# Mutating an antibody Fv against a Nudix hydrolase domain-containing protein

The target is a Nudix hydrolase domain-containing protein: MDIRIAAYSVIVDGDRILLAHWNERGRSGWTLPGGGIEPGEDPVDAVVREIAEETGFEAETEELLGLDSKVIPAEERFALRSGPLHALRIVYRARVIGGILTNEVGGSTDEAAWFPLDGIPSHRVDLVDAALSMAGLTRG

The starting antibody, numbered sequentially along each chain: VH: QVQLVQSGAEVKKPGASVKVSCKAFGYTIASFRIHWVRQAPGQGLEWVGWIFPYGGGTNYAQKFQGRVTMTRDTSISTAYMELSRLRSDDTAVYYCARKSGKYGILDIWGQGTMVTVSS VL: DIQMTQSPSSVSASVGDRVTIACRASESIDDYLNWYQQRPGKAPQLLIYAASRLASGVPSRFSGSGSGTDFTLTINSLQPEDFATYYCQQDDEGIITFGGGTKLEIK

Co-folded model of the target and the binder:
Amino acid sequence: MDIRIAAYSVIVDGDRILLAHWNERGRSGWTLPGGGIEPGEDPVDAVVREIAEETGFEAETEELLGLDSKVIPAEERFALRSGPLHALRIVYRARVIGGILTNEVGGSTDEAAWFPLDGIPSHRVDLVDAALSMAGLTRG
Amino acid sequence: QVQLVQSGAEVKKPGASVKVSCKAFGYTIASFRIHWVRQAPGQGLEWVGWIFPYGGGTNYAQKFQGRVTMTRDTSISTAYMELSRLRSDDTAVYYCARKSGKYGILDIWGQGTMVTVSS
Amino acid sequence: DIQMTQSPSSVSASVGDRVTIACRASESIDDYLNWYQQRPGKAPQLLIYAASRLASGVPSRFSGSGSGTDFTLTINSLQPEDFATYYCQQDDEGIITFGGGTKLEIK
């Protein structure tokens, strides 16, 4: 079974949340800014790096919100994968401290945008809902 | 303009240390890795390591482990590479470069700093 | 570590010629292969990323191909400014390896 460890961010400014549009190998969906942790990289450094790459913003983490652990069956993975995937997803609350909203070029995301908390895109990965629950921001 | 500006050339004796600076302009240094790459005269490019300025985490090529230290001061948008116990085969141009994206491109390079080690 | 073998180490060619440079990885790196151009006395500059995608401002006479272990950089109709040294580079989760370089010289 493959294991993937990644770090993600919940960034809320007023009533809006920052999301990134993942688009890779014919699949897409809105997700949290974040991604895989590289060997030797601290999780907080990974999430700050991914926020800058995917959104253009400089950010800092405020707190660890939680850990999401999910086993993705082999049949639900990308067509090029075999065996199940154990995904461990570390979720931080973070805030923007600088930069300008900018779409990523040459990466796994192609757009970053602010969305109202009551208007989050329906075409989104399940991580977004798990993280909103961790942050106490679930739709009431 | 986004750019990286490095400190000037250095001449050192064997056994000494050198510290090269790399100052970022036009972007936020904290959020992108800075890689250090050297090139001996007439030779190819050799990766030395990286620093992530936000948290200060580093990763060094095994060849340099124990002799290289990478640091930063984000308040002045500057990264540093210090190489100790210099020997003549450390004579090279040392570049800093910013890494961007998942393909690991080095999209912004400093102008290079010549370090000459001679007895 | 992944080793990158670049060939040839040097090429003599004339303006207008077509040149192909090869880069081989010791294990599969999918399309995570970048090419840089370095003119004498200058820092390297990104030319191609993800094996085949041209960096901004790079002329269409440059092209890259390959996946897995074998990659090529092709320059059609060489221009005077193309006489430089070319490096392939890979990034394996933060660890960077360069090929040995190919020096392209005027004949």

All structures and binding effects described here are predicted by computation, and none is measured in a laboratory.

## Heavy F52D and G55Y

Would a variant with heavy F52D and G55Y outcompete the starting design for the target?

Result: No, it is predicted to lose. In CDR-H2, heavy F52 rests against target helix residues D45, V48 and R49, while the heavy G55 backbone hydrogen-bonds to target D45. The variant has no reliable pose, but an acid near target D45 or a bulky replacement for glycine could be responsible. The starting design remains the current lead.

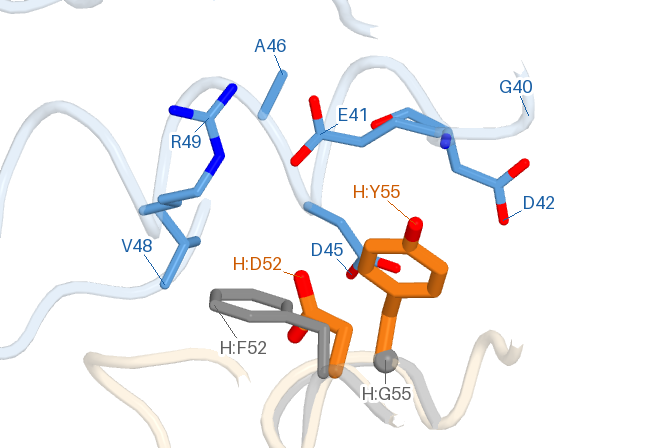
Heavy F52D and G55Y laid onto the earlier pose near target D45, V48 and R49, with old side chains gray, new ones orange and target residues blue. The close-ups each come from a single predicted structure, whose polar contacts are dashed; some don't hold up in repeat predictions, and the text doesn't count them.

## Heavy Y103F

Heavy Y103F: keep or toss, binding-wise?

Result: Toss; predicted binding worsens. Heavy Y103 in CDR-H3 lies against target loop residue G106. Phenylalanine removes only the hydroxyl, suggesting that this group matters, although the starting contact does not show why and the variant cannot be placed with confidence.

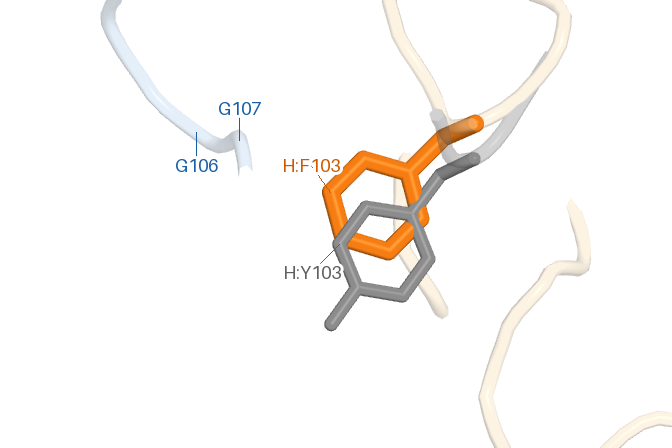
Heavy Y103F beside target G106 and G107.

## Heavy R33W and F52Y

Are heavy R33W and F52Y bad news for binding?

Result: Yes, they are predicted to be, and both are dropped. Heavy R33 in CDR-H1 forms salt bridges with target E38 and E41, though it also sits near the positive target R49. Tryptophan gives up that charge, while F52Y adds a hydroxyl to a ring lying against the helix. The new pose is uncertain, and either mutation could be at fault.

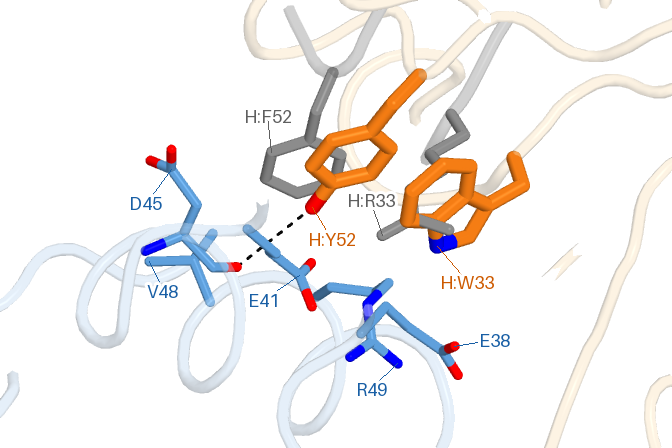
Heavy R33W and F52Y near target E38, E41, D45 and R49.

## Light Y49V

How would you describe the impact of light Y49V on binding?

Result: Negative, by prediction, so the tyrosine stays. This framework residue only grazes target G106, and the variant has no dependable pose. The ring may support neighboring loops in a way that the smaller valine cannot.

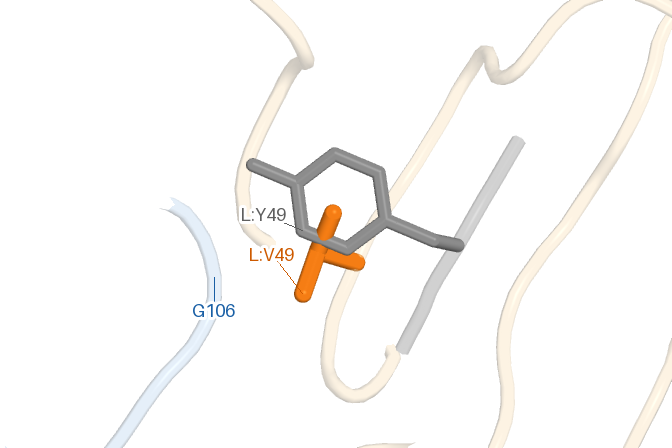
Light Y49V beside target G106.

## Light S52D and E93Y

Would light S52D and E93Y hurt how this antibody sticks to the target?

Result: Yes, they are predicted to hurt, and neither is kept. Light S52 in CDR-L2 has no lasting target contact, whereas light E93 in CDR-L3 leans on target loop residues E38 and P39. That makes E93Y the likelier cause, though the mutations come together and the new pose is unresolved.

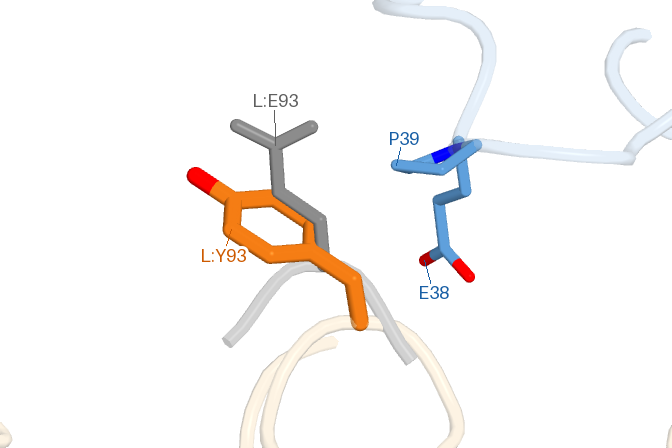
Light E93Y beside target E38 and P39.

## Heavy R33Y and Y54R

Put plainly, do heavy R33Y and Y54R help or harm binding?

Result: They help predicted binding greatly, and this variant becomes the current lead. Heavy Y33 trades the arginine's salt bridges for a hydrogen bond to target E41 and packing against target E41 and R49, removing a close pairing of positive charges. In CDR-H2, the outgoing Y54 touches target V48 and E60 and hydrogen-bonds to the target T61 backbone. Heavy R54 still meets target V48 and forms a salt bridge with target D45.

Elsewhere, the heavy G101 backbone gains a hydrogen bond to target E53, while heavy F52 and Y103 lose their packing against target V48 and G106, respectively. Positive charge seems better placed at heavy 54 than at 33, but neither mutation can take the credit alone.

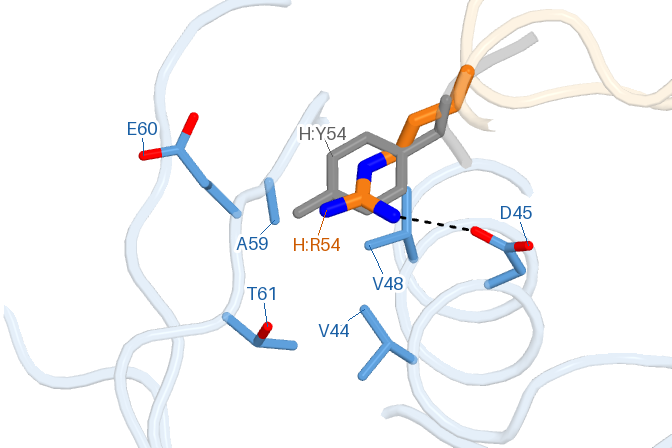
Heavy Y54R among target D45, V48, E60 and T61.

## Light D31K

Would the light D31K variant outcompete the current lead?

Result: No, it is predicted to lose by a wide margin and is set aside. Light D31 in CDR-L1 forms a salt bridge with target loop residue R25. No trustworthy pose emerges for the variant, but lysine probably turns that attraction into repulsion.

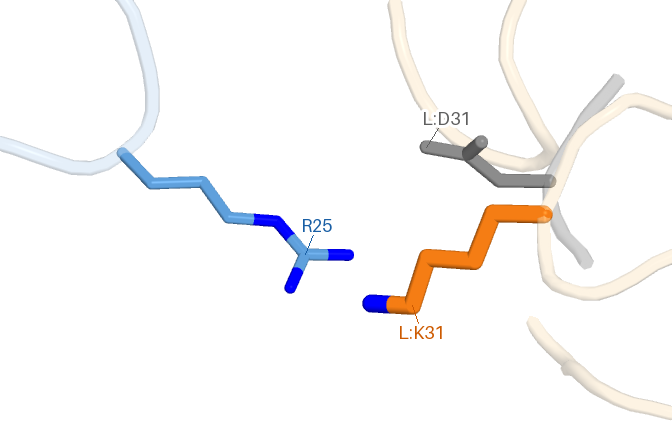
Light D31K beside target R25.

## Heavy G55S

For binding, is heavy G55S one to keep or toss?

Result: Keep; predicted binding improves, so the serine joins the current lead. By this stage heavy G55 has no consistent target contact, and serine just brushes target D45. So faint a contact explains little, though a small polar side chain may also steady CDR-H2.

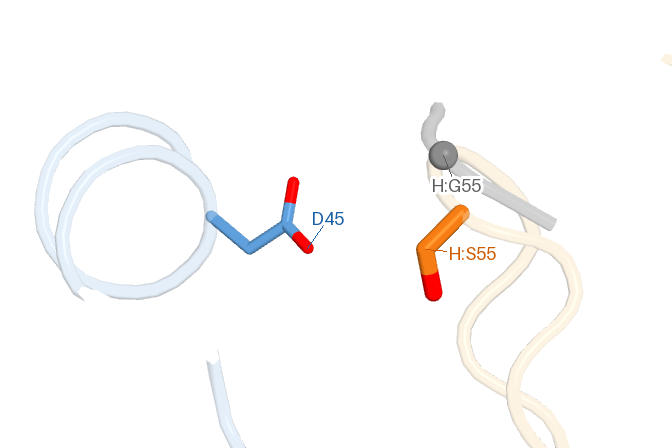
Heavy G55S beside target D45.

## Heavy S100I and light E93D

May I ask whether heavy S100I and light E93D are bad news for binding?

Result: Yes, the prediction is very bad news, and the current lead stands. Heavy S100 in CDR-H3 skims target E53, and light E93 rests against target P39. Isoleucine may crowd a polar spot, and the shorter aspartate may fall short of the proline. Without a settled pose, both remain guesses.

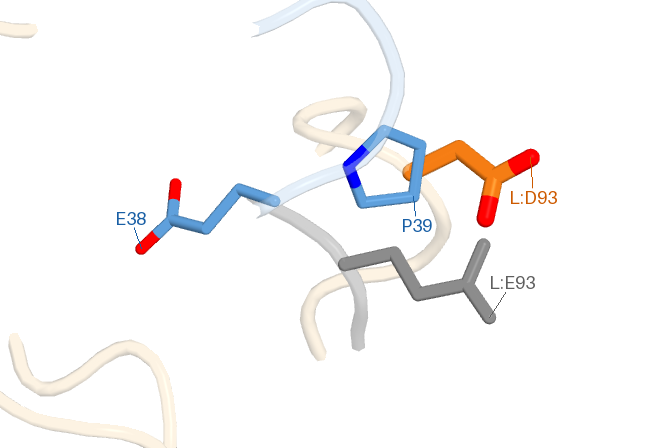
Light E93D near target E38 and P39.

## Heavy S31F

What impact does heavy S31F have on binding?

Result: A positive one is predicted, and the mutation is carried forward. Heavy S31 in CDR-H1 makes only glancing contact with target V48, R49, A52 and E58. Phenylalanine settles against target V48 and A52 on the helix and E58 on a strand. The gain plausibly comes from covering nonpolar surface that serine hardly reaches.

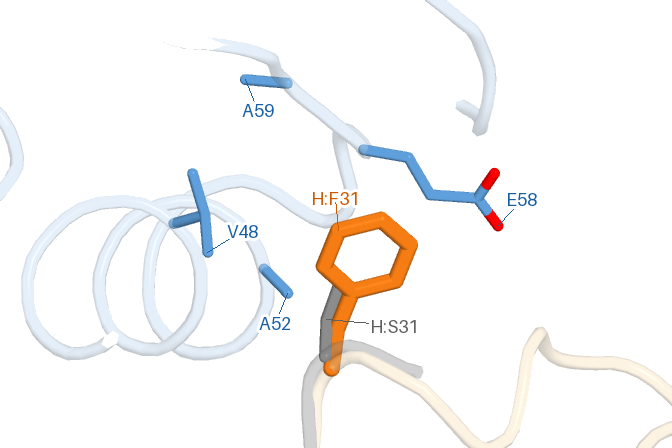
Heavy S31F beside target V48, A52 and E58.

## Heavy S100Y and G101Y

Would heavy S100Y and G101Y hurt the antibody's hold on the target?

Result: Yes, they are predicted to hurt badly, and both are discarded. These CDR-H3 positions sit by target E53, to which the heavy G101 backbone hydrogen-bonds. The variant cannot be positioned reliably, but two large rings probably crowd this close approach.

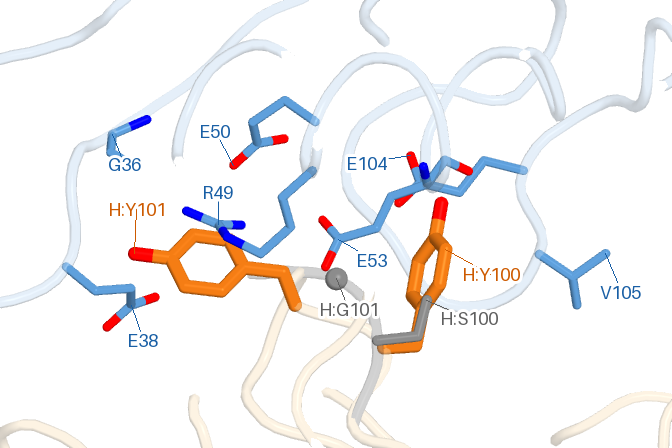
Heavy S100Y and G101Y laid onto the earlier pose near target E38, R49, E53 and E104.

## Heavy F32P

In plain terms, does heavy F32P help or harm binding?

Result: It harms predicted binding severely and is not kept. Heavy F32 in CDR-H1 presses against target helix residues A52 and E53. Proline removes the aromatic ring and constrains the backbone, so it may both cost packing and distort the loop. Its actual placement is uncertain.

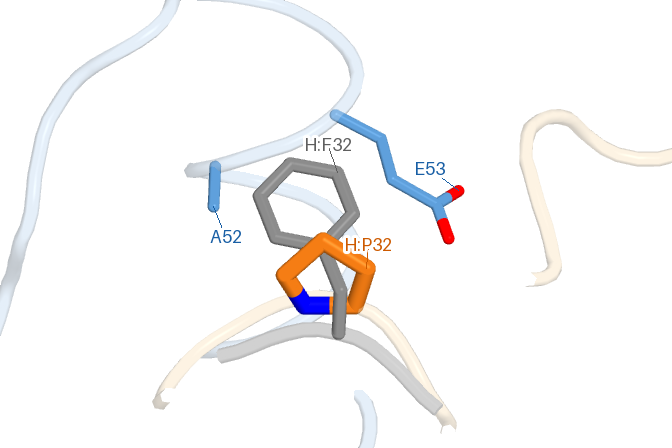
Heavy F32P beside target A52 and E53.

## Heavy S100R and G101A

Would a variant with heavy S100R and G101A beat the current lead to the target?

Result: No, it is expected to lose heavily, so the current lead is unchanged. Where serine only skims target E53, heavy R100 lies against it, hydrogen-bonds to its backbone and forms a salt bridge with target E104. Heavy A101 retains the backbone bond to target E53 and touches target E38, while heavy K102 loses its packing against target E24. These contacts do not explain so large a setback; strain in CDR-H3 is one possibility.

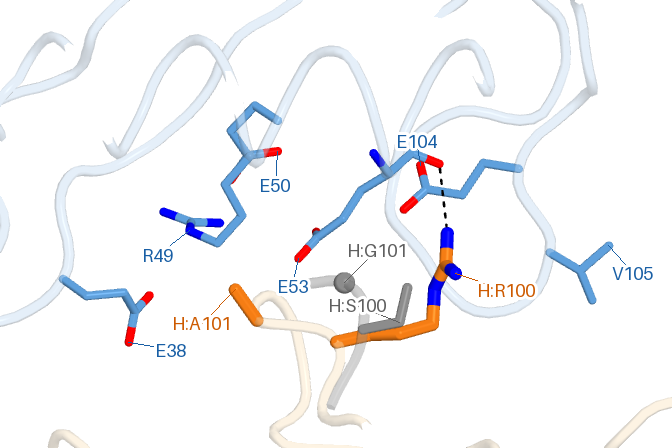
Heavy S100R and G101A among target E38, E53 and E104.

## Heavy T28N and light D31N

Heavy T28N with light D31N: keep or toss?

Result: Keep; computed binding improves, and both enter the current lead. In CDR-H1, heavy N28 preserves threonine's hydrogen bond and packing with target E58. Light N31 exchanges the salt bridge to target R25 for a hydrogen bond, and neighboring light D30 takes up a salt bridge with that arginine. Sharing target R25 this way may explain the gain, but neither mutation is tested alone.

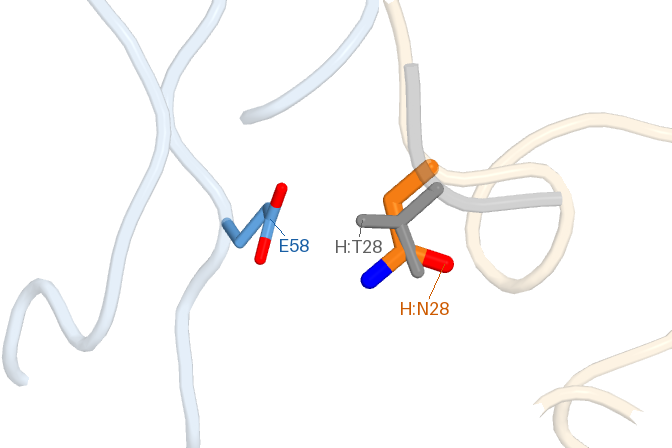
Heavy T28N beside target E58.

## Heavy N28D and light N31K

Do heavy N28D and light N31K spell bad news for binding?

Result: Yes, predicted binding worsens, so both asparagines stay. Heavy D28 still touches target E58 and makes a backbone hydrogen bond with it, but brings negative charges together. Light K31 loses the hydrogen bond to target R25 and finds no stable partner. Either pairing of like charges could contribute.

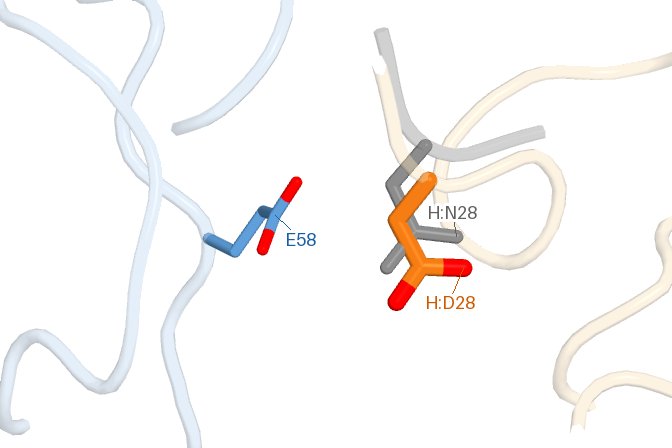
Heavy N28D beside target E58.

## Light D30Y

How would you describe the effect of light D30Y on binding?

Result: Negative in the model, so the aspartate is retained. This CDR-L1 mutation swaps the salt bridge with target R25 for a hydrogen bond to target R81. The neutral bond apparently does not repay the lost charge pair.

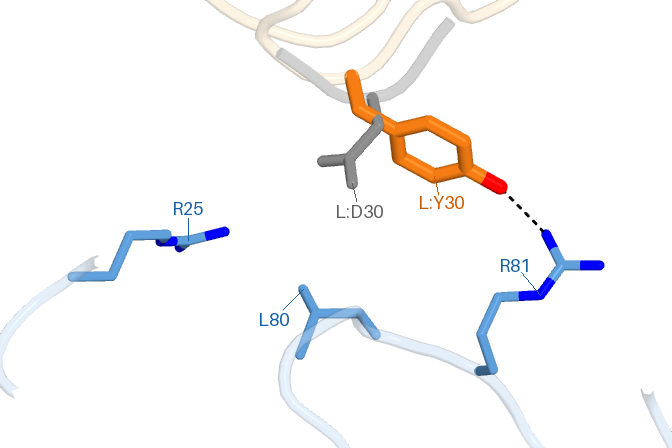
Light D30Y near target R25, L80 and R81.

## Heavy F52N and light G94Y

Would heavy F52N and light G94Y hurt how the antibody sticks?

Result: Yes, they are predicted to hurt greatly, and neither is adopted. Heavy F52 lies against target D45 and R49, whereas asparagine merely grazes target E41. In CDR-L3, light G94 hardly reaches target E38, while tyrosine rests on target P39 and hydrogen-bonds to its backbone.

Elsewhere, heavy R54 gains packing against target D45 and light R53 hydrogen-bonds to the target N23 backbone, but heavy N28 loses its hydrogen bond to target E58. Removing the ring from the helix may outweigh the additions, though the two mutations cannot be separated.

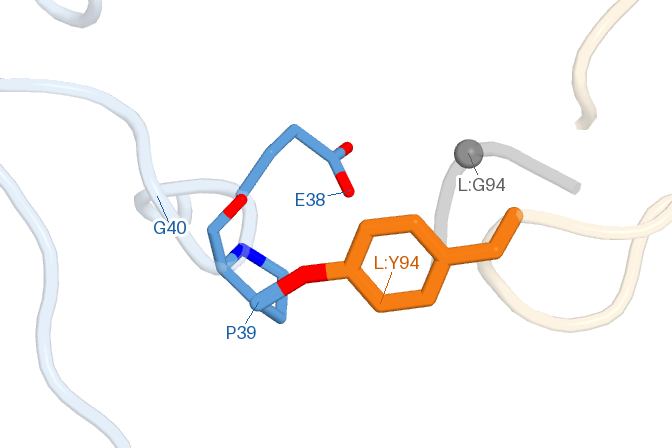
Light G94Y near target E38, P39 and G40.

## The final design and what the target wants

The best design carries heavy T28N, S31F, R33Y, Y54R and G55S with light D31N, and is predicted to bind far better than the start: VH: QVQLVQSGAEVKKPGASVKVSCKAFGYNIAFFYIHWVRQAPGQGLEWVGWIFPRSGGTNYAQKFQGRVTMTRDTSISTAYMELSRLRSDDTAVYYCARKSGKYGILDIWGQGTMVTVSS VL: DIQMTQSPSSVSASVGDRVTIACRASESIDNYLNWYQQRPGKAPQLLIYAASRLASGVPSRFSGSGSGTDFTLTINSLQPEDFATYYCQQDDEGIITFGGGTKLEIK

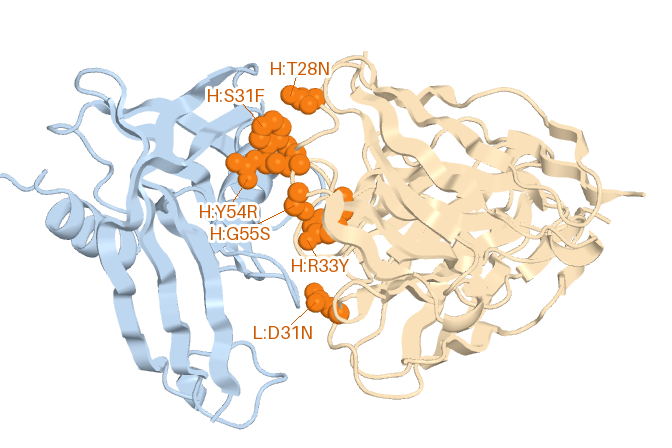
The final complex, with the target pale blue, the antibody pale orange and side chains that differ from the start as orange spheres.

The predictions favor aromatic side chains at heavy 31, 32, 33 and 52, covering the target helix from D45 to E53. Around them, they favor matched charges: heavy R54 with target D45, heavy K102 with target E24, and light D30 with target R25. Neutral hydrogen-bonding residues suit heavy 28 and light 31. Tyrosine is preferred at heavy 103 and light 49, beside the target's G106–G107 loop, and light E93 stays against target P39.

Small residues are favored at heavy 55, 100 and 101. The predictions argue against enlarging the last two, removing the rings at heavy 32 or 52, and placing like charges beside target R25 or E58. Several of these preferences rest on paired mutations, and extra contacts alone do not ensure better predicted binding.